Biochemist: The target is profilin, with this sequence: MNQIQVLLHTALIDSGHIEKCGLLIRDTSEIKTTSVGYKLEQSDVDTLVNAFNQPTALRKKGLYFNEVYYTCIRADNESIYAKENNRGLILIKTKVYILFGTFNDRMNPAIAIEAIEKLGDYFKAKEQQ

The starting minibinder is: MKYVSLRTQRRELRRFARAYREIRREFERGALTERQHARLTRMSLAALGLYWDTRNRRYYRAFRQFKRLDRIHKRKKAAQ

In silico complex, binder last:
């Protein structure tokens, strides 16, 4: 397990409120890493990377990801919160990355979102150094 | 989305407003204690959870206010 994958697990998975997560490279639409055992399709990577490029369409039409249609709860230049019934998808944009995580109906959305946003803040701070 | 009654929503908004003023006043008197910081954390999570459940932007605003106070606390703690 590489250092960034360890960080995803300790910050997100181990909280108990993130089911799957990953870190994507914005410029190239490549996977930097994901949580262990998560096979993320390239079409889903492209969807997440491009979500911030069309905010009006995102707010109106939502986001189709991993064969699930999520409706937009909130979108701005740095974060997207989306949900399908009791499942959630959270995206954070940094200079270099898209950080994302999902949670299911047995998880607490507020705890999940706080954990993802905190890790996003870590990457943003590191990028300013 | 979970149903949250209008009476509950109004009560929670008043509770958040009171907590924000109380915690902010404590910062003017010095750094937060561990108990006060735990309260700040609980209020922040409660506001975000209500925003997620209701889509009422007032709860997102309350969450952001509490998060701003949390950043101040962490800066003060790091300076010790």

Structural biologist: All the structures and binding changes here are computed predictions, not measurements.

Biochemist: Gly49, in the binder's second helix, just grazes the target's Ala110. Does G49V reduce the binder's affinity?

Structural biologist: Yes, it is predicted to. No reliable bound arrangement emerges, so I can only infer that a branched side chain crowds a close approach to the target. The starting design remains the parent.

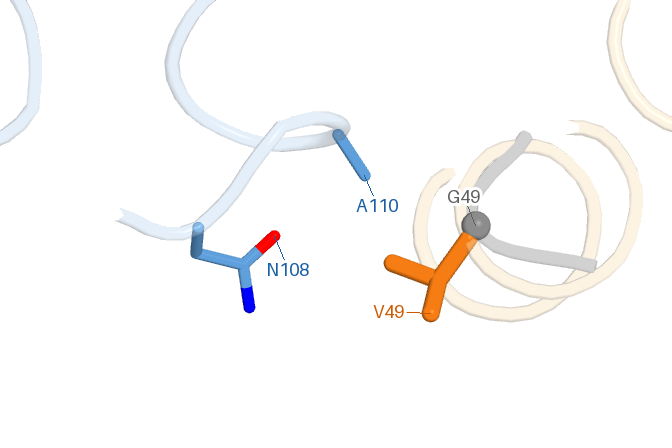
G49V overlaid on the parent's pose, with the old residue gray, the new one orange, and target Asn108 and Ala110 blue. Dashes in these pictures mark polar contacts in a single prediction; the description keeps to bonds found in a majority of the models.

Biochemist: In that helix, Leu45 rests against target Ala110, Ile111 and Glu114, and Leu48 against Ala110 and Ile113. Can the L45R+L48V variant out-bind the parent?

Structural biologist: Yes, by a wide predicted margin, and it becomes the parent. Arg45 keeps leucine's contacts and adds a salt bridge to Glu114, while Val48 keeps its neighbors and also meets target Tyr81. Arginine plausibly suits a greasy patch with an acidic edge, though either mutation could drive the gain. Elsewhere, binder Phe63 now meets target Glu117, and binder Lys67 loses its bridge to Glu114.

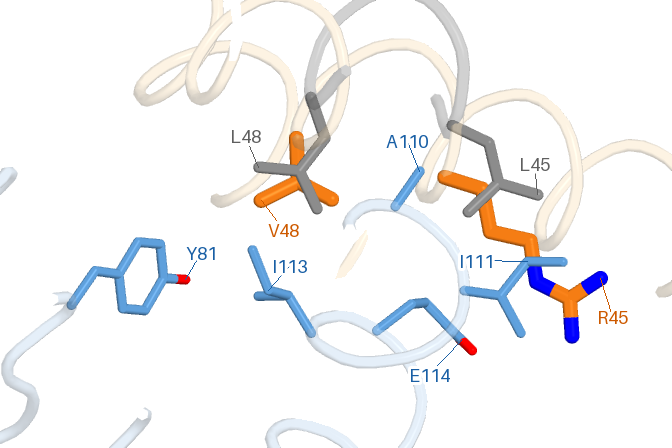
L45R+L48V beside target Tyr81, Ala110, Ile111, Ile113 and Glu114.

Biochemist: So Val48 touches target Tyr81, Ala110 and Ile113, and Phe63, in the binder's third helix, touches Glu117. After V48T+F63R, how well does it bind?

Structural biologist: Probably far less well. It docks differently, with Thr48 on target Pro109 and Ala110 and Arg63 lacking a steady partner. Making two hydrophobic positions more polar may undermine the packing, but I can't separate their effects.

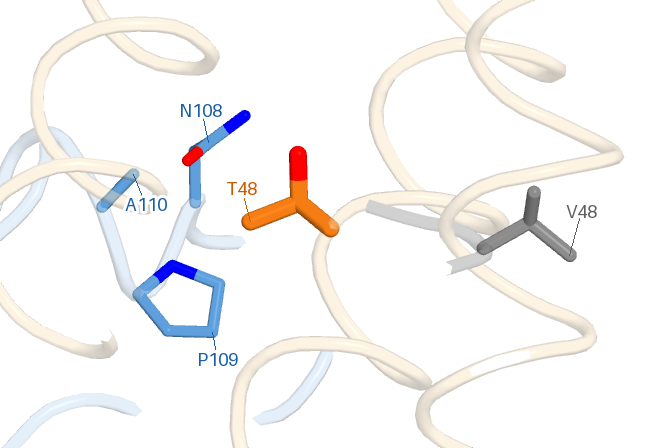
V48T near target Asn108, Pro109 and Ala110, with the parent overlaid on the variant's pose.

Biochemist: Binder Tyr51 lies against target Ile73, Arg74 and Tyr81, while binder Tyr60 touches the last two and hydrogen-bonds to Arg74. Does Y51W+Y60E give profilin a stronger partner?

Structural biologist: No, a much weaker one is predicted. Trp51 keeps the same neighbors, and Glu60 forms a salt bridge with Arg74 but leaves Tyr81. Binder Arg64 also sits near Arg74, a possible repulsion. The new charge pair may not repay the lost aromatic packing, or tryptophan may fit less well.

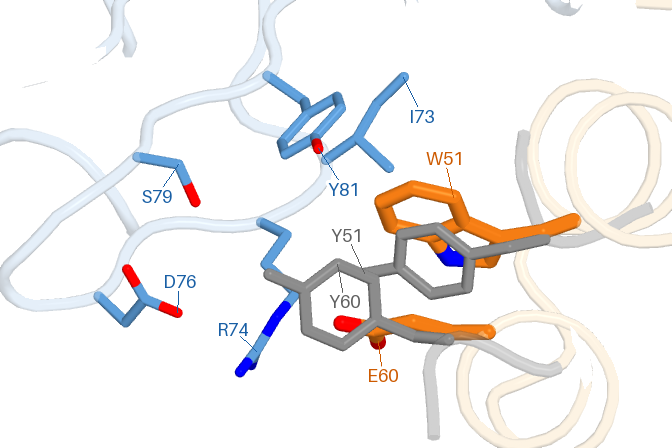
Y51W+Y60E beside target Ile73, Arg74 and Tyr81.

Biochemist: Lys67, in the binder's third helix, pairs with target Glu117 and Asp121. Does K67N weaken or strengthen the association?

Structural biologist: It weakens the modelled association. The binder shifts, Asn67 hydrogen-bonds to target Arg74, and binder Val48 leaves target Ala110 and Ile113. A short, neutral amide presumably cannot hold this helix at the acidic patch.

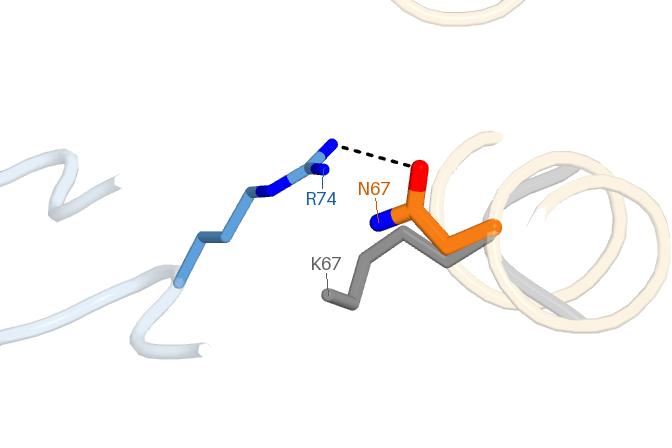
K67N near target Arg74, with the parent overlaid on the variant's pose.

Biochemist: Does K67Y, replacing that same salt-bridging lysine, reduce affinity?

Structural biologist: Yes, predicted affinity drops sharply. The binder shifts again, putting Tyr67 against target Arg74, and binder Arg45 loses its bridge to target Glu114. Both neutral replacements give up the acidic partners, suggesting that positive charge helps position the binder.

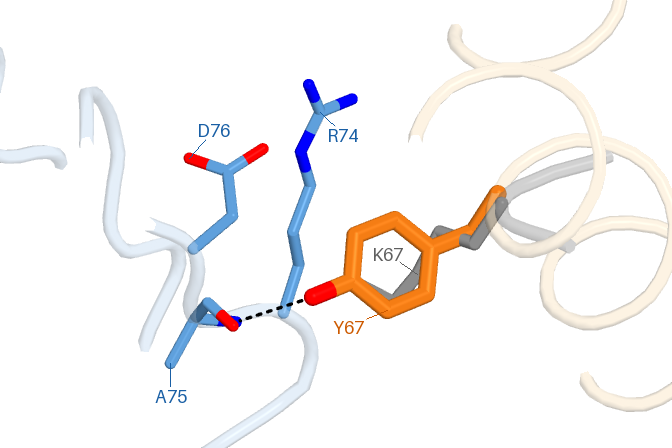
K67Y near target Arg74, Ala75 and Asp76, with the parent overlaid on the variant's pose.

Biochemist: Binder Tyr51 covers target Ile73, Arg74 and Tyr81, and binder Phe63 leans on target Glu117. Can Y51F+F63A out-bind the parent?

Structural biologist: No, it is predicted to fall far short, with no trustworthy placement on profilin. Losing a whole ring at 63 seems more drastic than losing a hydroxyl at 51, but this variant alone can't assign the blame.

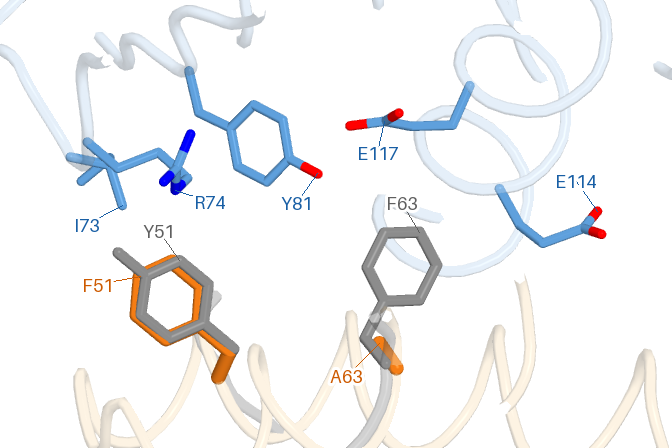
Y51F+F63A overlaid on the parent's pose, near target Ile73, Arg74, Tyr81, Glu114 and Glu117.

Biochemist: Binder Trp52 nestles among target Ile73, Tyr81, Lys83, Gly88, Phe103, Pro109 and Ile113, while binder Gly49 skims Ala110. How good is binding after G49Y+W52D?

Structural biologist: Probably far poorer, and no dependable complex emerges. Aspartate would put a charge into a largely hydrophobic pocket, and tyrosine would add bulk where there may be little room. Either could be enough.

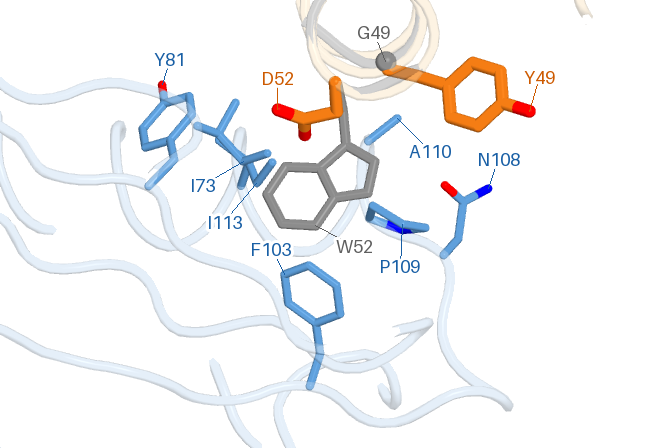
G49Y+W52D overlaid on the parent's pose, near target Ile73, Tyr81, Phe103, Pro109, Ala110 and Ile113.

Biochemist: Back at binder Lys67, with its bridges to target Glu117 and Asp121, could you tell me whether K67R makes a stronger partner?

Structural biologist: Yes, a stronger one is predicted, so the parent now carries L45R+L48V+K67R. Arg67 bridges target Glu114 and Asp121 and lies against Lys118, while binder Arg71 also pairs with Asp121. Arginine keeps the charge, and its longer reach and broad guanidinium group may span these acids better.

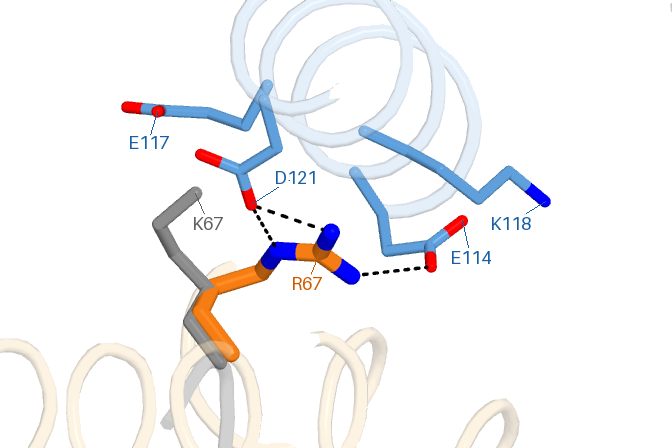
K67R beside target Glu114, Glu117, Lys118 and Asp121.

Biochemist: Arg55, in a binder loop, touches target Ile73 and hydrogen-bonds to its backbone. Does R55G weaken or strengthen the association?

Structural biologist: Neither appreciably, in the prediction, and the parent stays. Gly55 has no lasting contact, while binder Trp52 loses Ile73 but gains a backbone hydrogen bond to target Lys83. The arginine's contacts seem dispensable, or are offset by that adjustment.

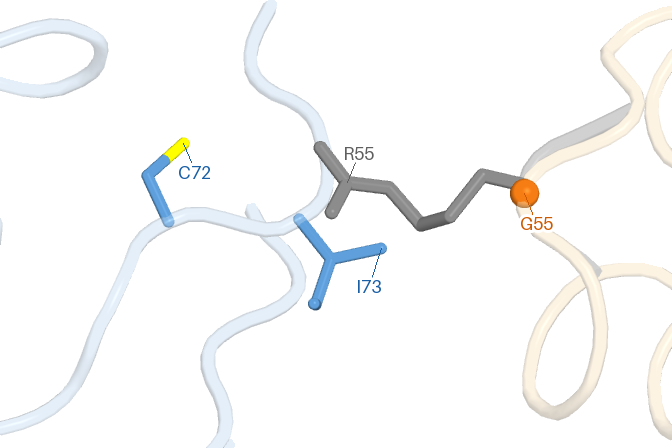
R55G beside target Cys72 and Ile73.

Biochemist: Binder Arg45 lies across target Ala110 and Ile111 and pairs with Glu114. Does R45H reduce affinity?

Structural biologist: Yes, the predicted loss is large, and the binder's placement becomes uncertain. Histidine is shorter and mostly neutral, so it probably reproduces neither arginine's reach nor its salt bridge.

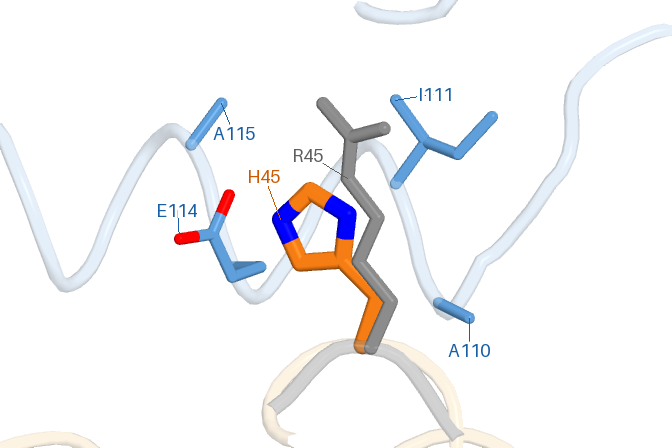
R45H overlaid on the parent's pose, near target Ala110, Ile111, Glu114 and Ala115.

Biochemist: Binder Trp52 occupies the pocket formed by target Ile73, Lys83, Gly88, Phe103, Pro109 and Ile113. Can W52F out-bind the parent?

Structural biologist: No, its computed binding falls far short. The binder shifts, Phe52 finds no stable contact, and binder Tyr51 loses Ile73. Being aromatic is apparently not enough, and the pocket may need the full size and shape of an indole.

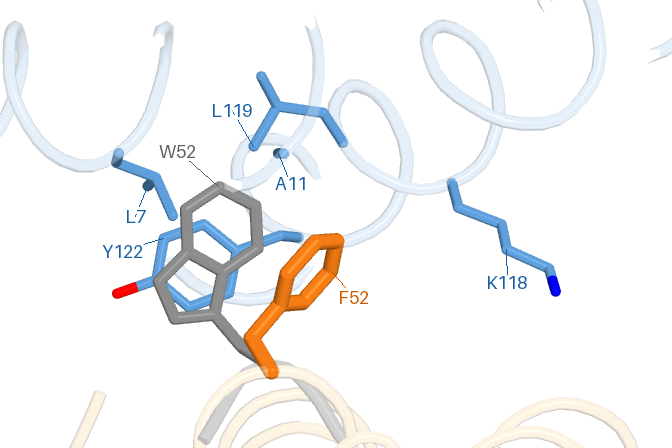
W52F with target Leu7, Ala11, Lys118, Leu119 and Tyr122, the parent overlaid on the variant's pose.

Biochemist: The binder's terminal Met1 only brushes target Lys83, as its third-helix Asp70 does target Lys118. After M1W+D70R, how well does it bind?

Structural biologist: Probably much less well. Trp1 has no steady partner. Arg70 bridges target Glu114 and touches Lys118, but binder Arg67 loses those very contacts. The arginines may compete for one site, although I can't exclude an effect of Trp1.

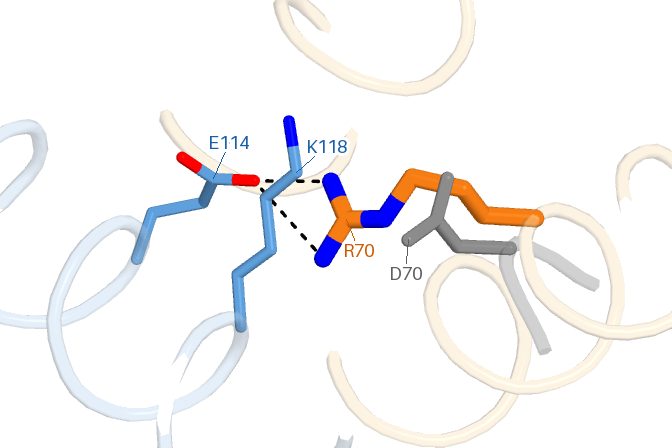
D70R beside target Glu114 and Lys118.

Biochemist: Binder Val48 fits among target Tyr81, Ala110 and Ile113. Would V48M give profilin a stronger partner?

Structural biologist: No, a far weaker one is expected. Met48 touches the same residues, so its own contacts don't explain the drop. However, binder Arg45 loses Ala110, and binder Phe63 and Arg67 lose target Glu114. The longer side chain may disturb the surrounding fit, despite some new contacts elsewhere.

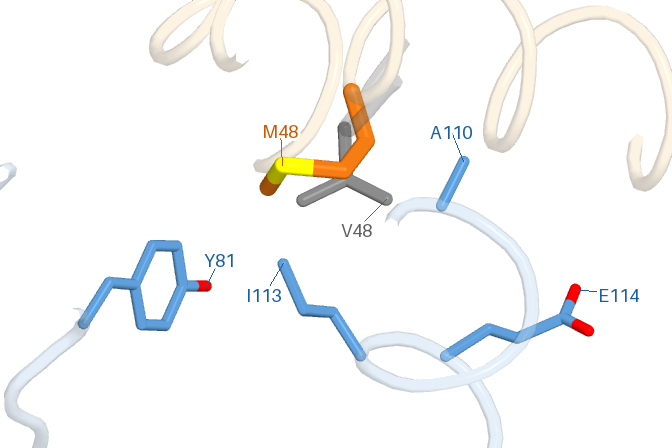
V48M beside target Tyr81, Ala110, Ile113 and Glu114.

Biochemist: Binder Arg45 engages target Ala110, Ile111 and Glu114, and binder Tyr60 engages target Arg74 and Tyr81. Does R45I+Y60H weaken or strengthen the association?

Structural biologist: It greatly weakens the predicted association. The binder sits differently, with Ile45 on target Ile73 and His60 making no consistent contact. Removing a salt bridge and a hydrogen bond together may release two anchors, but their shares are unknown.

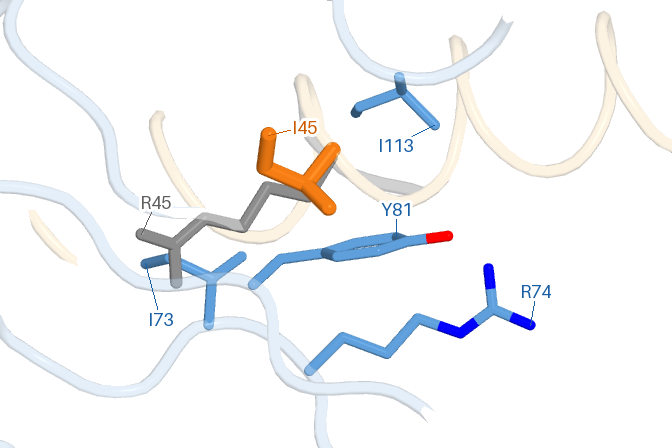
R45I near target Ile73, Arg74, Tyr81 and Ile113, with the parent overlaid on the variant's pose.

Biochemist: Returning to the binder's tryptophan in the pocket around target Ile73, Phe103 and Ile113, does W52Y reduce affinity?

Structural biologist: Yes, severely in the prediction, with no convincing bound arrangement. Like phenylalanine, tyrosine probably cannot fill the space as tryptophan does, and its hydroxyl offers no apparent rescue.

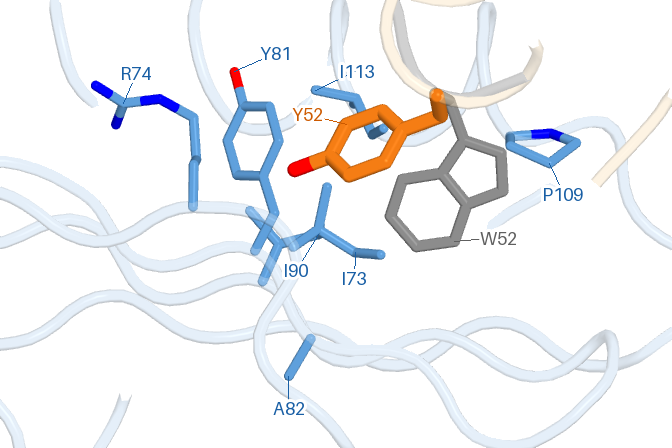
W52Y overlaid on the parent's pose, near target Ile73, Tyr81, Ile90, Pro109 and Ile113.

Biochemist: Binder Tyr51 contacts target Ile73, Arg74 and Tyr81, and binder Arg55 holds Ile73's backbone. Can Y51F+R55L out-bind the parent?

Structural biologist: No, the prediction is roughly a tie, so neither mutation is kept. Phe51 retains Arg74 and Tyr81, while Leu55 covers Ile73 without the hydrogen bond. The hydroxyl at 51 looks dispensable here, which points toward F63A as the trouble in Y51F+F63A, though the backgrounds differ.

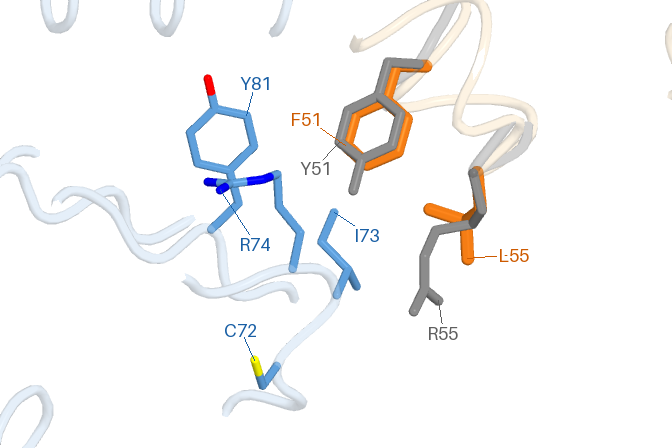
Y51F+R55L beside target Cys72, Ile73, Arg74 and Tyr81.

Biochemist: Binder Arg45 spans target Ala110, Ile111 and Glu114, whereas His73, in the binder's third helix, has no regular contact. How is binding after R45Y+H73Y?

Structural biologist: Probably far weaker. Tyr45 keeps those neighbors but lacks the salt bridge, and binder Tyr73 still has no steady partner. The lost charge is the likeliest cause, consistent with the other replacements at 45, although H73Y isn't assessed alone.

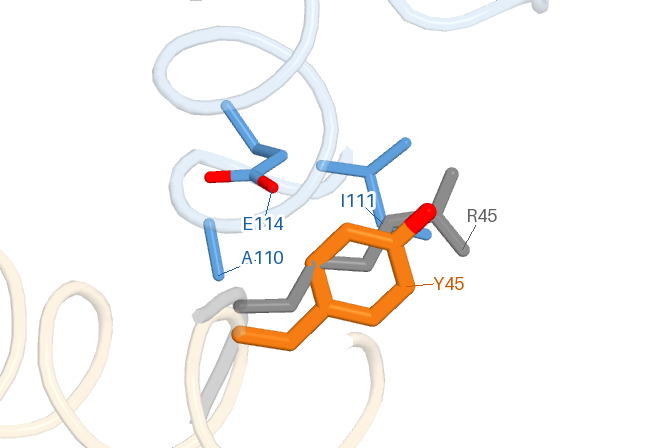
R45Y beside target Ala110, Ile111 and Glu114.

Biochemist: Which variant ranks best overall?

Structural biologist: L45R+L48V+K67R, which has a confidently modelled interface and is predicted to bind far better than the start. Its sequence is: MKYVSLRTQRRELRRFARAYREIRREFERGALTERQHARLTRMSRAAVGLYWDTRNRRYYRAFRQFRRLDRIHKRKKAAQ

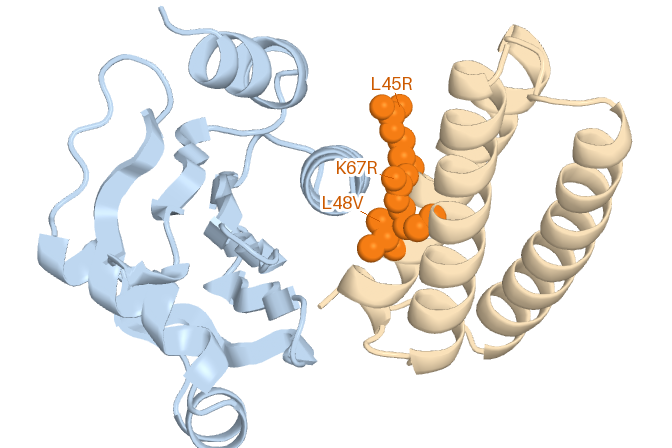
The whole final complex, with profilin pale blue, the binder pale orange, and the side chains from L45R+L48V+K67R as orange spheres.

Biochemist: What does this target want from a binder?

Structural biologist: The predictions favor a closely fitted hydrophobic center on the binder's second helix. That means tryptophan at 52 for the pocket around target Phe103, compact valine at 48 against target Tyr81, Ala110 and Ile113, and glycine at 49. Tyrosine at 51, or apparently phenylalanine, covers target Arg74 and Tyr81. Binder Tyr60 and Phe63 also seem worth keeping, though that evidence comes from paired mutations, while loop position 55 is tolerant.

Beside that center, they favor arginines at binder positions 45 and 67 facing the target's acidic helix, both reaching Glu114 and the latter also Asp121. Binder Arg64 and Arg71 add bridges to target Glu78 and Asp121, respectively. They disfavor smaller rings at 52, extra bulk at 48 or 49, and neutral side chains at 45 or 67. More positive charge needs care too, since a new salt bridge may merely take a neighbor's partner.